Q: The target is a MEDS domain-containing protein from Gammaproteobacteria: MSHIFLLICFIYNNNDERREIIIQFLTAAFQHNETVVFFAHHWDKDQLRNKLSSKGIGVSAAEDSGQLSISDVAAVYYPEGSFTAEEMWQRLRISYDKSIEDGYKGWRGTGEMSWALNDIPGNDQLIRYENGLNNEILKRPFTAICQYDANLFSGAMLMEVLRVHPYMID

The starting minibinder is: MIKPEFFDDDDEEFREVLLEFLSSPRFKKLMKKIVSGDYDEEDIDKLREEMKRFQRFFEEFRERRRRRRQ

Modelled complex:
Amino acid sequence: MSHIFLLICFIYNNNDERREIIIQFLTAAFQHNETVVFFAHHWDKDQLRNKLSSKGIGVSAAEDSGQLSISDVAAVYYPEGSFTAEEMWQRLRISYDKSIEDGYKGWRGTGEMSWALNDIPGNDQLIRYENGLNNEILKRPFTAICQYDANLFSGAMLMEVLRVHPYMID
Amino acid sequence: MIKPEFFDDDDEEFREVLLEFLSSPRFKKLMKKIVSGDYDEEDIDKLREEMKRFQRFFEEFRERRRRRRQ
Repeated sequence: MSHIFLLICFIYNNNDERREIIIQFLTAAFQHNETVVFFAHHWDKDQLRNKLSSKGIGVSAAEDSGQLSISDVAAVYYPEGSFTAEEMWQRLRISYDKSIEDGYKGWRGTGEMSWALNDIPGNDQLIRYENGLNNEILKRPFTAICQYDANLFSGAMLMEVLRVHPYMID
Repeated sequence: MIKPEFFDDDDEEFREVLLEFLSSPRFKKLMKKIVSGDYDEEDIDKLREEMKRFQRFFEEFRERRRRRRQ
């Protein structure tokens, strides 16, 4: 598969269907020789590791090599207790640059976004973050899924996410 | 803190329509193909067509809300 720049707002209301799709997304990284990152909030990280193993992925080896990274959203989106769009874009850019430097064909990433519904300083920058993500990654082999639980997010917020988040980039 | 920009009643109507659109078996099948990398140009064209239909609905919904708020 050639490099396609995909920014996907994945809105779901069924957790089992969400998990199935996200597992497919993560496993595809190994078929395409890409790095893959998962920013966990509600998804139990050991359950995720076990599911990837059941698909034939050498999870321990992949984490040791840096091909696979599973992190808590707190450590990535607000590691010092607050969130800013600029710092998060920078962290994603650094992660992408490392992937290419290490010889991978591209970068895959997905994050659970419901942390933004908690009282986190700077969470009002969520839409700004999503909007600017297009500009930060458009010229790179970068595939991202931002996961939004429709049972938790308001329709107004989901509408704003869809307004600013590109579905597909050729 | 995230602040919604829509009234609650309009918000729930939009959410219901959005979820119906995104939950359709055809859209889910396309989404699975795209996230796995197992897709061709026809699949991308189908996805673009589906998103154009939704985007027209979205713009009409926003226009109706703007008129009611005036």

A: Every structure and binding effect described here is computed, not measured.

Q: The first trial is I2Y/L47T. Binder I2 rests on target A116, L126 and M157, while L47 has no steady partner. What happens?

A: The pair is predicted to be tolerated, and the start remains the reference. Y2 loses those contacts and T47 grazes target Y167, suggesting that I2's packing is dispensable.

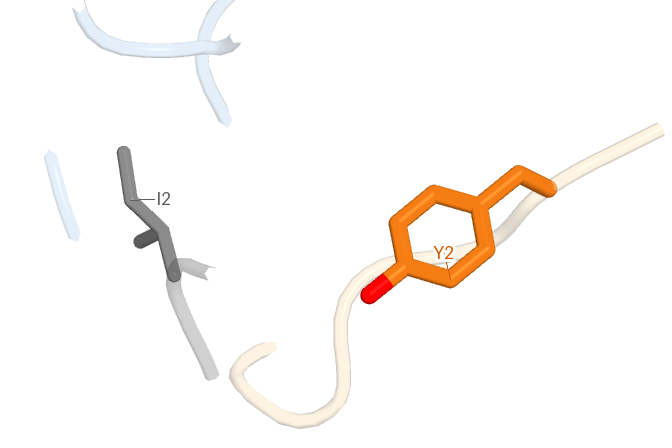
I2Y, with the old binder overlaid on the new pose, old side chain gray and new orange; target residues, blue in close-ups, are too distant to appear. In every panel, a dashed line is a polar contact in that particular model; the text goes by what most predictions agree on, which may be fewer bonds.

Q: What about M1R/I2N/S23Y? Besides I2's packing, binder M1 makes a backbone hydrogen bond to target N123, and S23 brushes target N13.

A: It is predicted to be tolerated, but the pose is too uncertain to interpret. The reference stays.

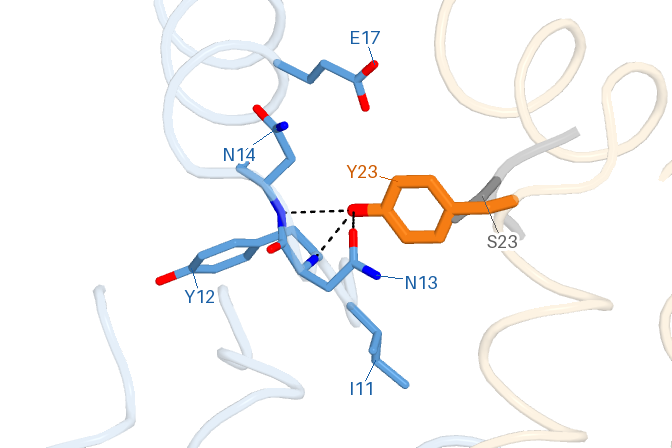
S23Y with target I11, Y12, N13, N14 and E17.

Q: In F7A/K32R, F7 has no stable contact, while K32 forms a salt bridge with target E20 and lies against I21.

A: This is predicted to improve binding greatly and becomes the reference. R32 keeps both contacts, A7 makes none, and binder F6 gains target G155. Arginine may pair better with the glutamate, or removing F7 may let the loop settle; neither is tested alone.

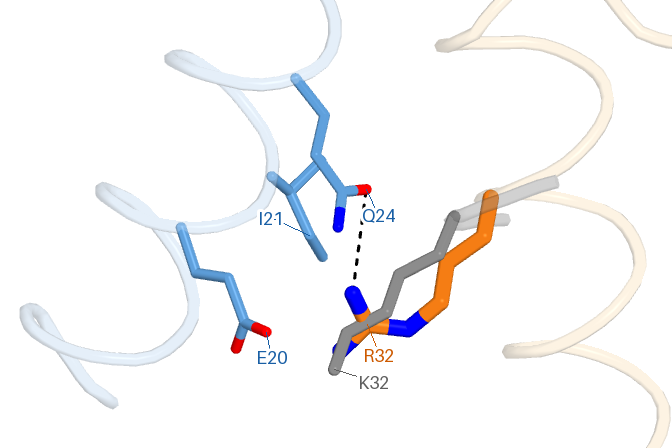
K32R with target E20, I21 and Q24.

Q: And M1R/E5I/I34V? Binder M1 now hydrogen-bonds to target D124, backbone to backbone; E5 grazes target A156, and I34 meets target I8.

A: The set is predicted to be damaging. R1 detaches, I5 touches target A156 and E160, and V34 shifts to target L6 and I169. Binder F6 loses target G155, A156 and M159, a plausible cost.

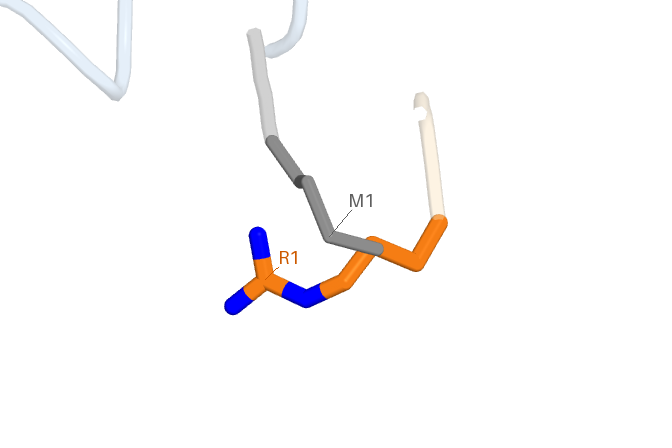
M1R, with the old binder overlaid on the new pose and no target residue near enough to draw.

Q: I2M/E5Q/D11E changes I2, against target N123 and M157; E5, near target A156; and D11, which hydrogen-bonds to the backbone of target G155 and A156.

A: It is predicted to impair binding. M2 and Q5 have no steady partners, E11 merely rests on target A156, and binder F6 again loses its patch. Glutamate may be too long for aspartate's hydrogen bonds.

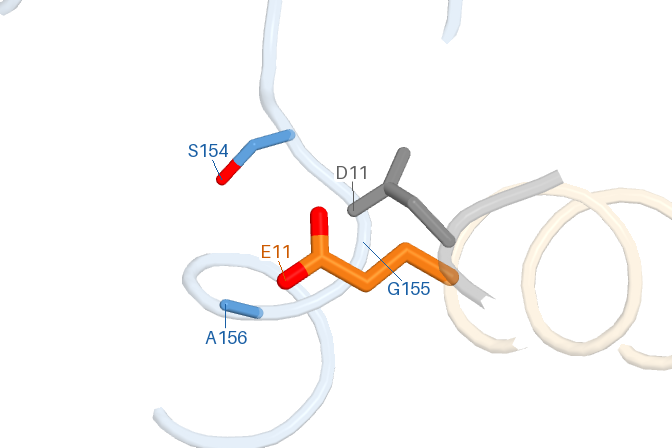
D11E with target S154, G155 and A156.

Q: How does M1E/S24D/R48F fare? Binder M1 contacts target D124, S24 is free, and R48 skims target Y167.

A: The prediction is that it impairs binding. E1 loses target D124, perhaps through charge repulsion, while the contacts at positions 24 and 48 are unchanged.

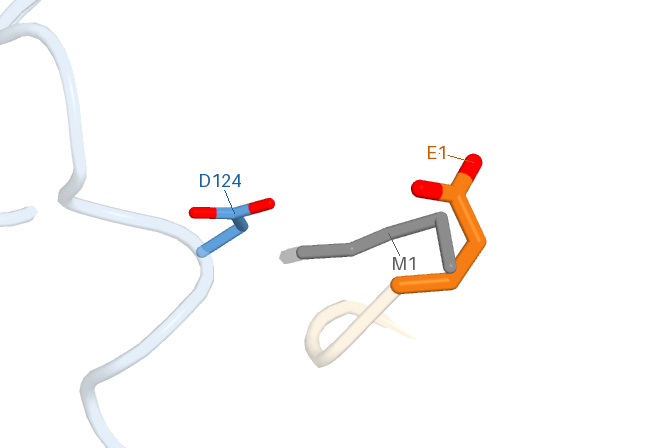
M1E with target D124.

Q: Next is L18F/L19P/R62Y. L18 sits on target L158 and L162, L19 on target N13 and A150, and R62 just reaches target R163.

A: Together they are predicted to be damaging. F18 trades target L158 for I11, Y62 lies on target M159 and R163, and P19 only grazes target N13. Proline may distort the first helix, where binder D11 also loses a hydrogen bond.

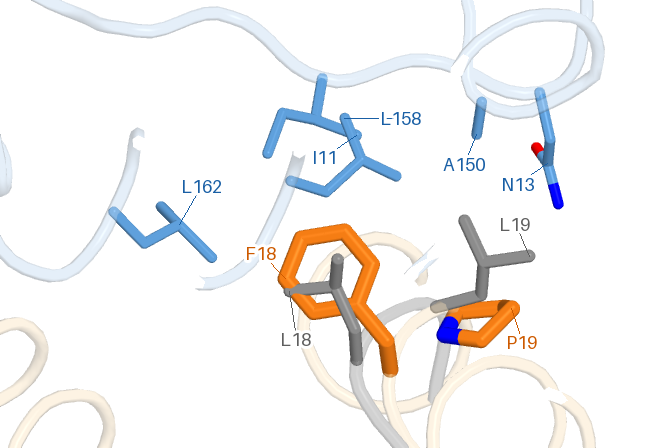
L18F and L19P with target I11, N13, A150, L158 and L162.

Q: What of M1R/L19Q/K52F, with binder M1 on target D124, L19 on target N13 and A150, and K52 free?

A: This is predicted to impair binding. R1 and F52 make no lasting contact. Q19 hydrogen-bonds to target N13 but leaves A150, and binder L18 loses target L162, so a polar bond may poorly replace nonpolar packing here.

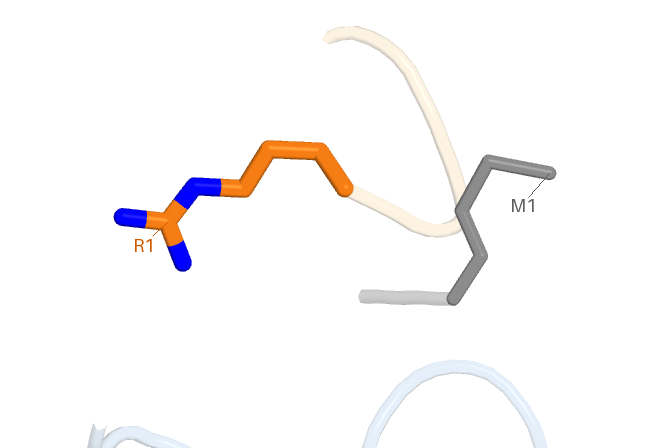
M1R in the new pose with the old binder superimposed, and no target residue within drawing range.

Q: In F21M/R48F/R62E, F21 has no steady partner, R48 skims target Y167, and R62 brushes target R163.

A: The combination is predicted to be advantageous and becomes the reference. M21 and F48 stay off the target. E62 forms a salt bridge with target R163, though it also nears target E160. Opposite charges plausibly help, as may new contacts from binder F27 and M31 to target I169.

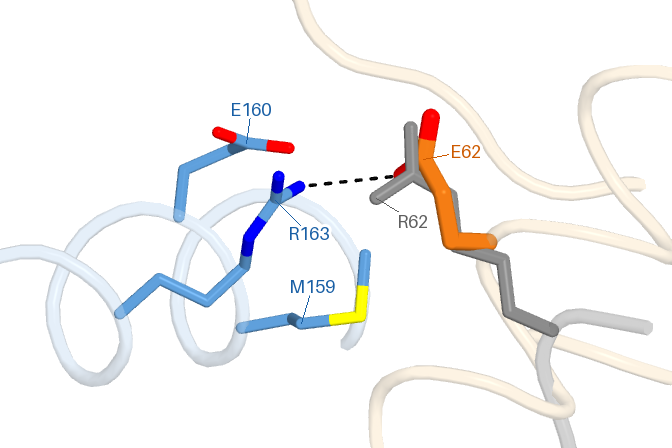
R62E with target M159, E160 and R163.

Q: And I2V/Y39M/E41L? I2 grazes target D124, Y39 covers target I4 and L6, and E41 is free.

A: These are predicted to be tolerated, leaving the reference unchanged. None of the new residues holds a contact, so Y39's packing seems optional.

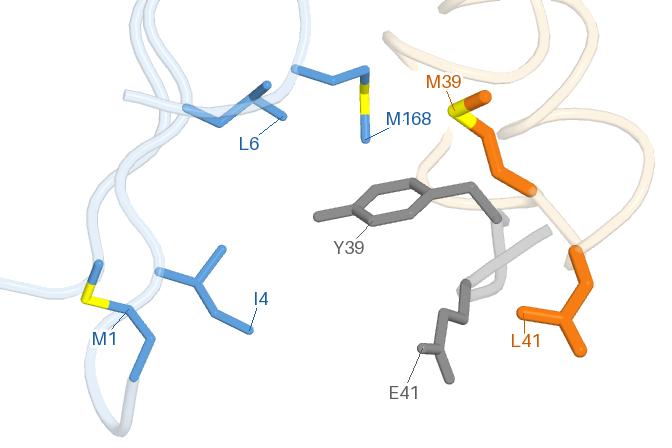
Y39M and E41L with target M1, I4, L6 and M168.

Q: F27L/Y39F/F61R changes F27, on target M168 and I169; Y39, on target I4 and L6; and F61, at the edge of target M159.

A: It is predicted to be damaging. F39 preserves its contacts while L27 and R61 lose theirs, so the cost more likely lies with those two lost rings.

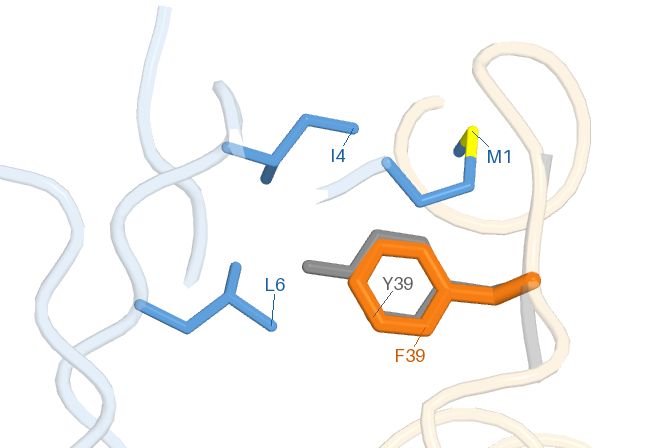
Y39F with target M1, I4 and L6.

Q: What about R32Q/V35Q/F54H? R32 bonds with target E20 and Q24. V35 nestles against target I21 and F25, its backbone bonded to target R108. F54 rests on target M168.

A: This is predicted to impair binding severely, and no reliable pose emerges. Losing a charge pair while making two nonpolar contacts polar could explain it, but the blame cannot be divided.

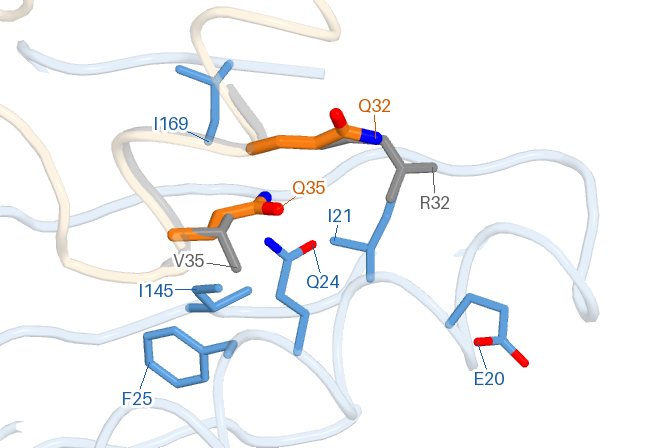
V35Q and R32Q with target E20, I21, Q24, F25, I145 and I169.

Q: In F14Q/L47V, F14 lies over target G155 and M159, and L47 against target Y167.

A: The pair is predicted to be highly damaging. Q14 keeps both neighbours and hydrogen-bonds to target A156's backbone, but V47 detaches and binder P4 loses target A156, M157 and E160. An amide probably covers the surface exposed by glycine less well than a flat ring.

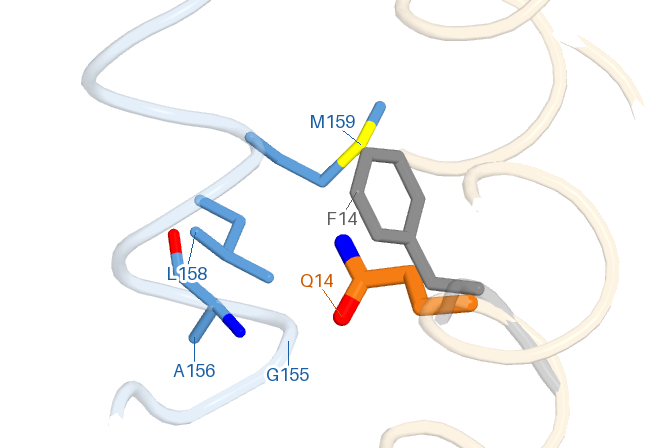
F14Q with target G155, A156, L158 and M159.

Q: How about S23A/Y39L/F58Y? S23 grazes target D170, Y39 covers target I4 and L6, and F58 meets target M159, L162 and R163.

A: They are predicted to be tolerated, and the reference stands. A23 is free, L39 just brushes target I169, and Y58 keeps all three partners, apparently with room for its hydroxyl.

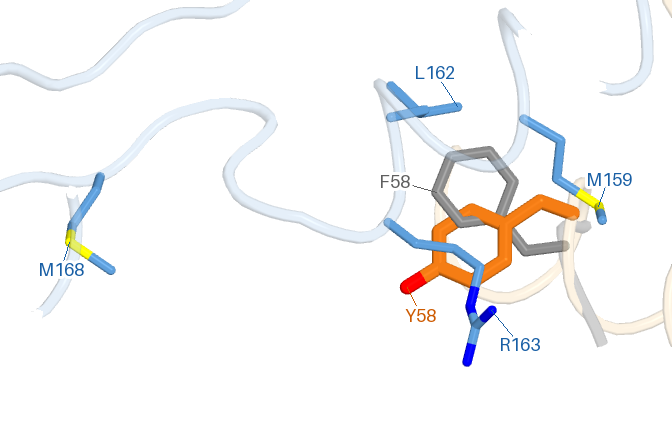
F58Y with target M159, L162, R163 and M168.

Q: R32G/F58L/R65Q alters R32, bonded to target E20 and Q24; F58, on that same trio; and R65, paired with target E160 near R163.

A: This set is predicted to impair binding. G32 only grazes target I21 and Q24, L58 retains just target L162, and Q65 is free. Two salt bridges vanish, and glycine may loosen the helix.

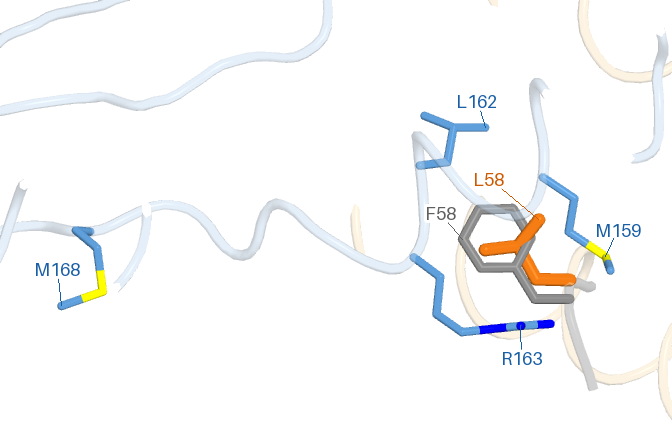
F58L with target M159, L162, R163 and M168.

Q: And R15K/M31L/F58L? R15 lies along target S154, G155 and L158, M31 on target M168 and I169, and F58 on target M159, L162 and R163.

A: It is predicted to improve binding and becomes the reference. K15 adds hydrogen bonds to the backbone of target A150 and F153, where carbonyls likely suit its charge. L31 touches target I21 and I169. L58 now keeps all three partners, so F58L alone probably did not cause the previous setback.

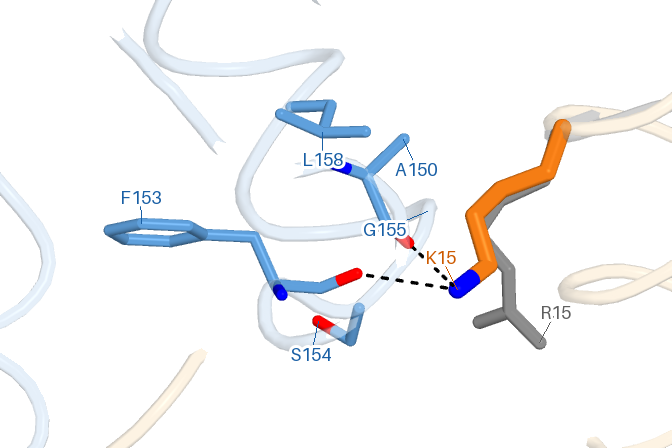
R15K with target A150, F153, S154, G155 and L158.

Q: In E5M/L22E/L47V, E5 skims target A156, L22 touches target I11, M168 and D170, and L47 meets target Y167.

A: All three together are predicted to be tolerated; the reference is kept. M5 still skims target A156, E22 retains target I11, and V47 moves to target I169. This points to F14Q as the likelier problem in F14Q/L47V.

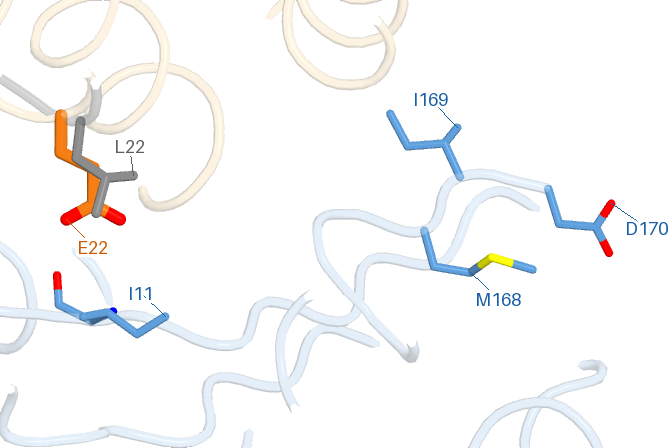
L22E with target I11, M168, I169 and D170.

Q: What about E16Q/F54I/E59D? Neither glutamate has a steady contact, and F54 rests on target M168.

A: The set is predicted to be advantageous and is carried forward. Q16 stays free, I54 grazes target L162, and D59 forms a salt bridge with target R163. That bridge may contribute, though no substitution is isolated.

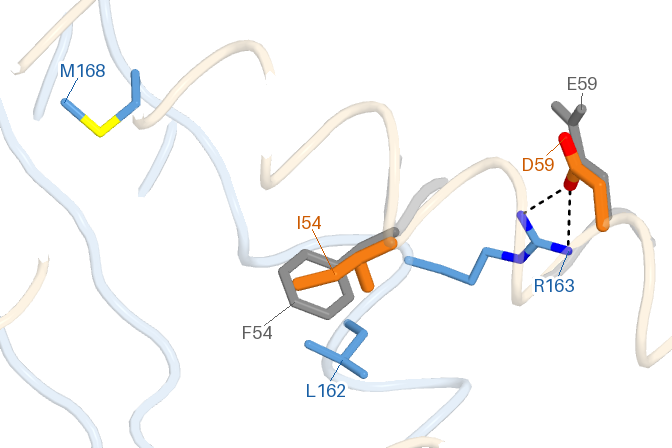
F54I and E59D with target L162, R163 and M168.

Q: Which design is best overall?

A: This last one, with a confidently modelled interface and far better predicted binding than the start. It carries F7A/R15K/E16Q/F21M/M31L/K32R/R48F/F54I/F58L/E59D/R62E: MIKPEFADDDDEEFKQVLLEMLSSPRFKKLLRKIVSGDYDEEDIDKLFEEMKRIQRFLDEFEERRRRRRQ

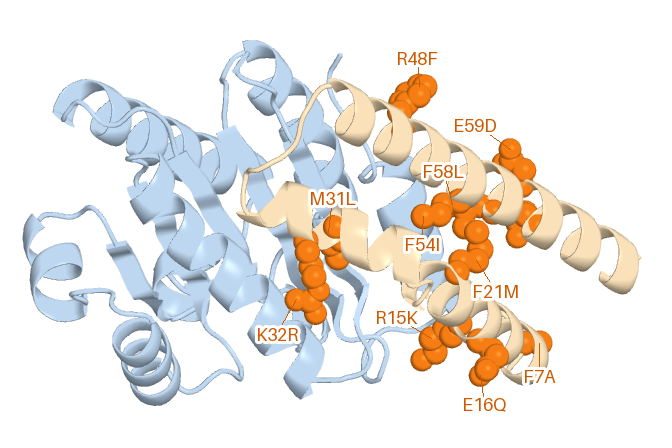
The final complex, target pale blue and binder pale orange, with side chains that differ from the start as orange spheres.

Q: What does this target want from a binder?

A: The predictions favor nonpolar cover over target G155 to L162, from binder P4, F6, F14, L18, L58 and F61, with L19 on target A150 and V35 against target I21 and F25. For backbone hydrogen bonds, they favor a short aspartate at binder 11 and lysine at 15. Charges should complement the target: arginine at binder 32 for target E20, and an acid at 59 or 62 for target R163. Binder positions 2, 39 and 47 appear flexible.

They disfavor polar replacements at binder 14, 19 and 35, proline within the first helix, loss of the charge at 32, and changes that dislodge binder P4 or F6. Because substitutions came in groups, each single-position preference remains an inference.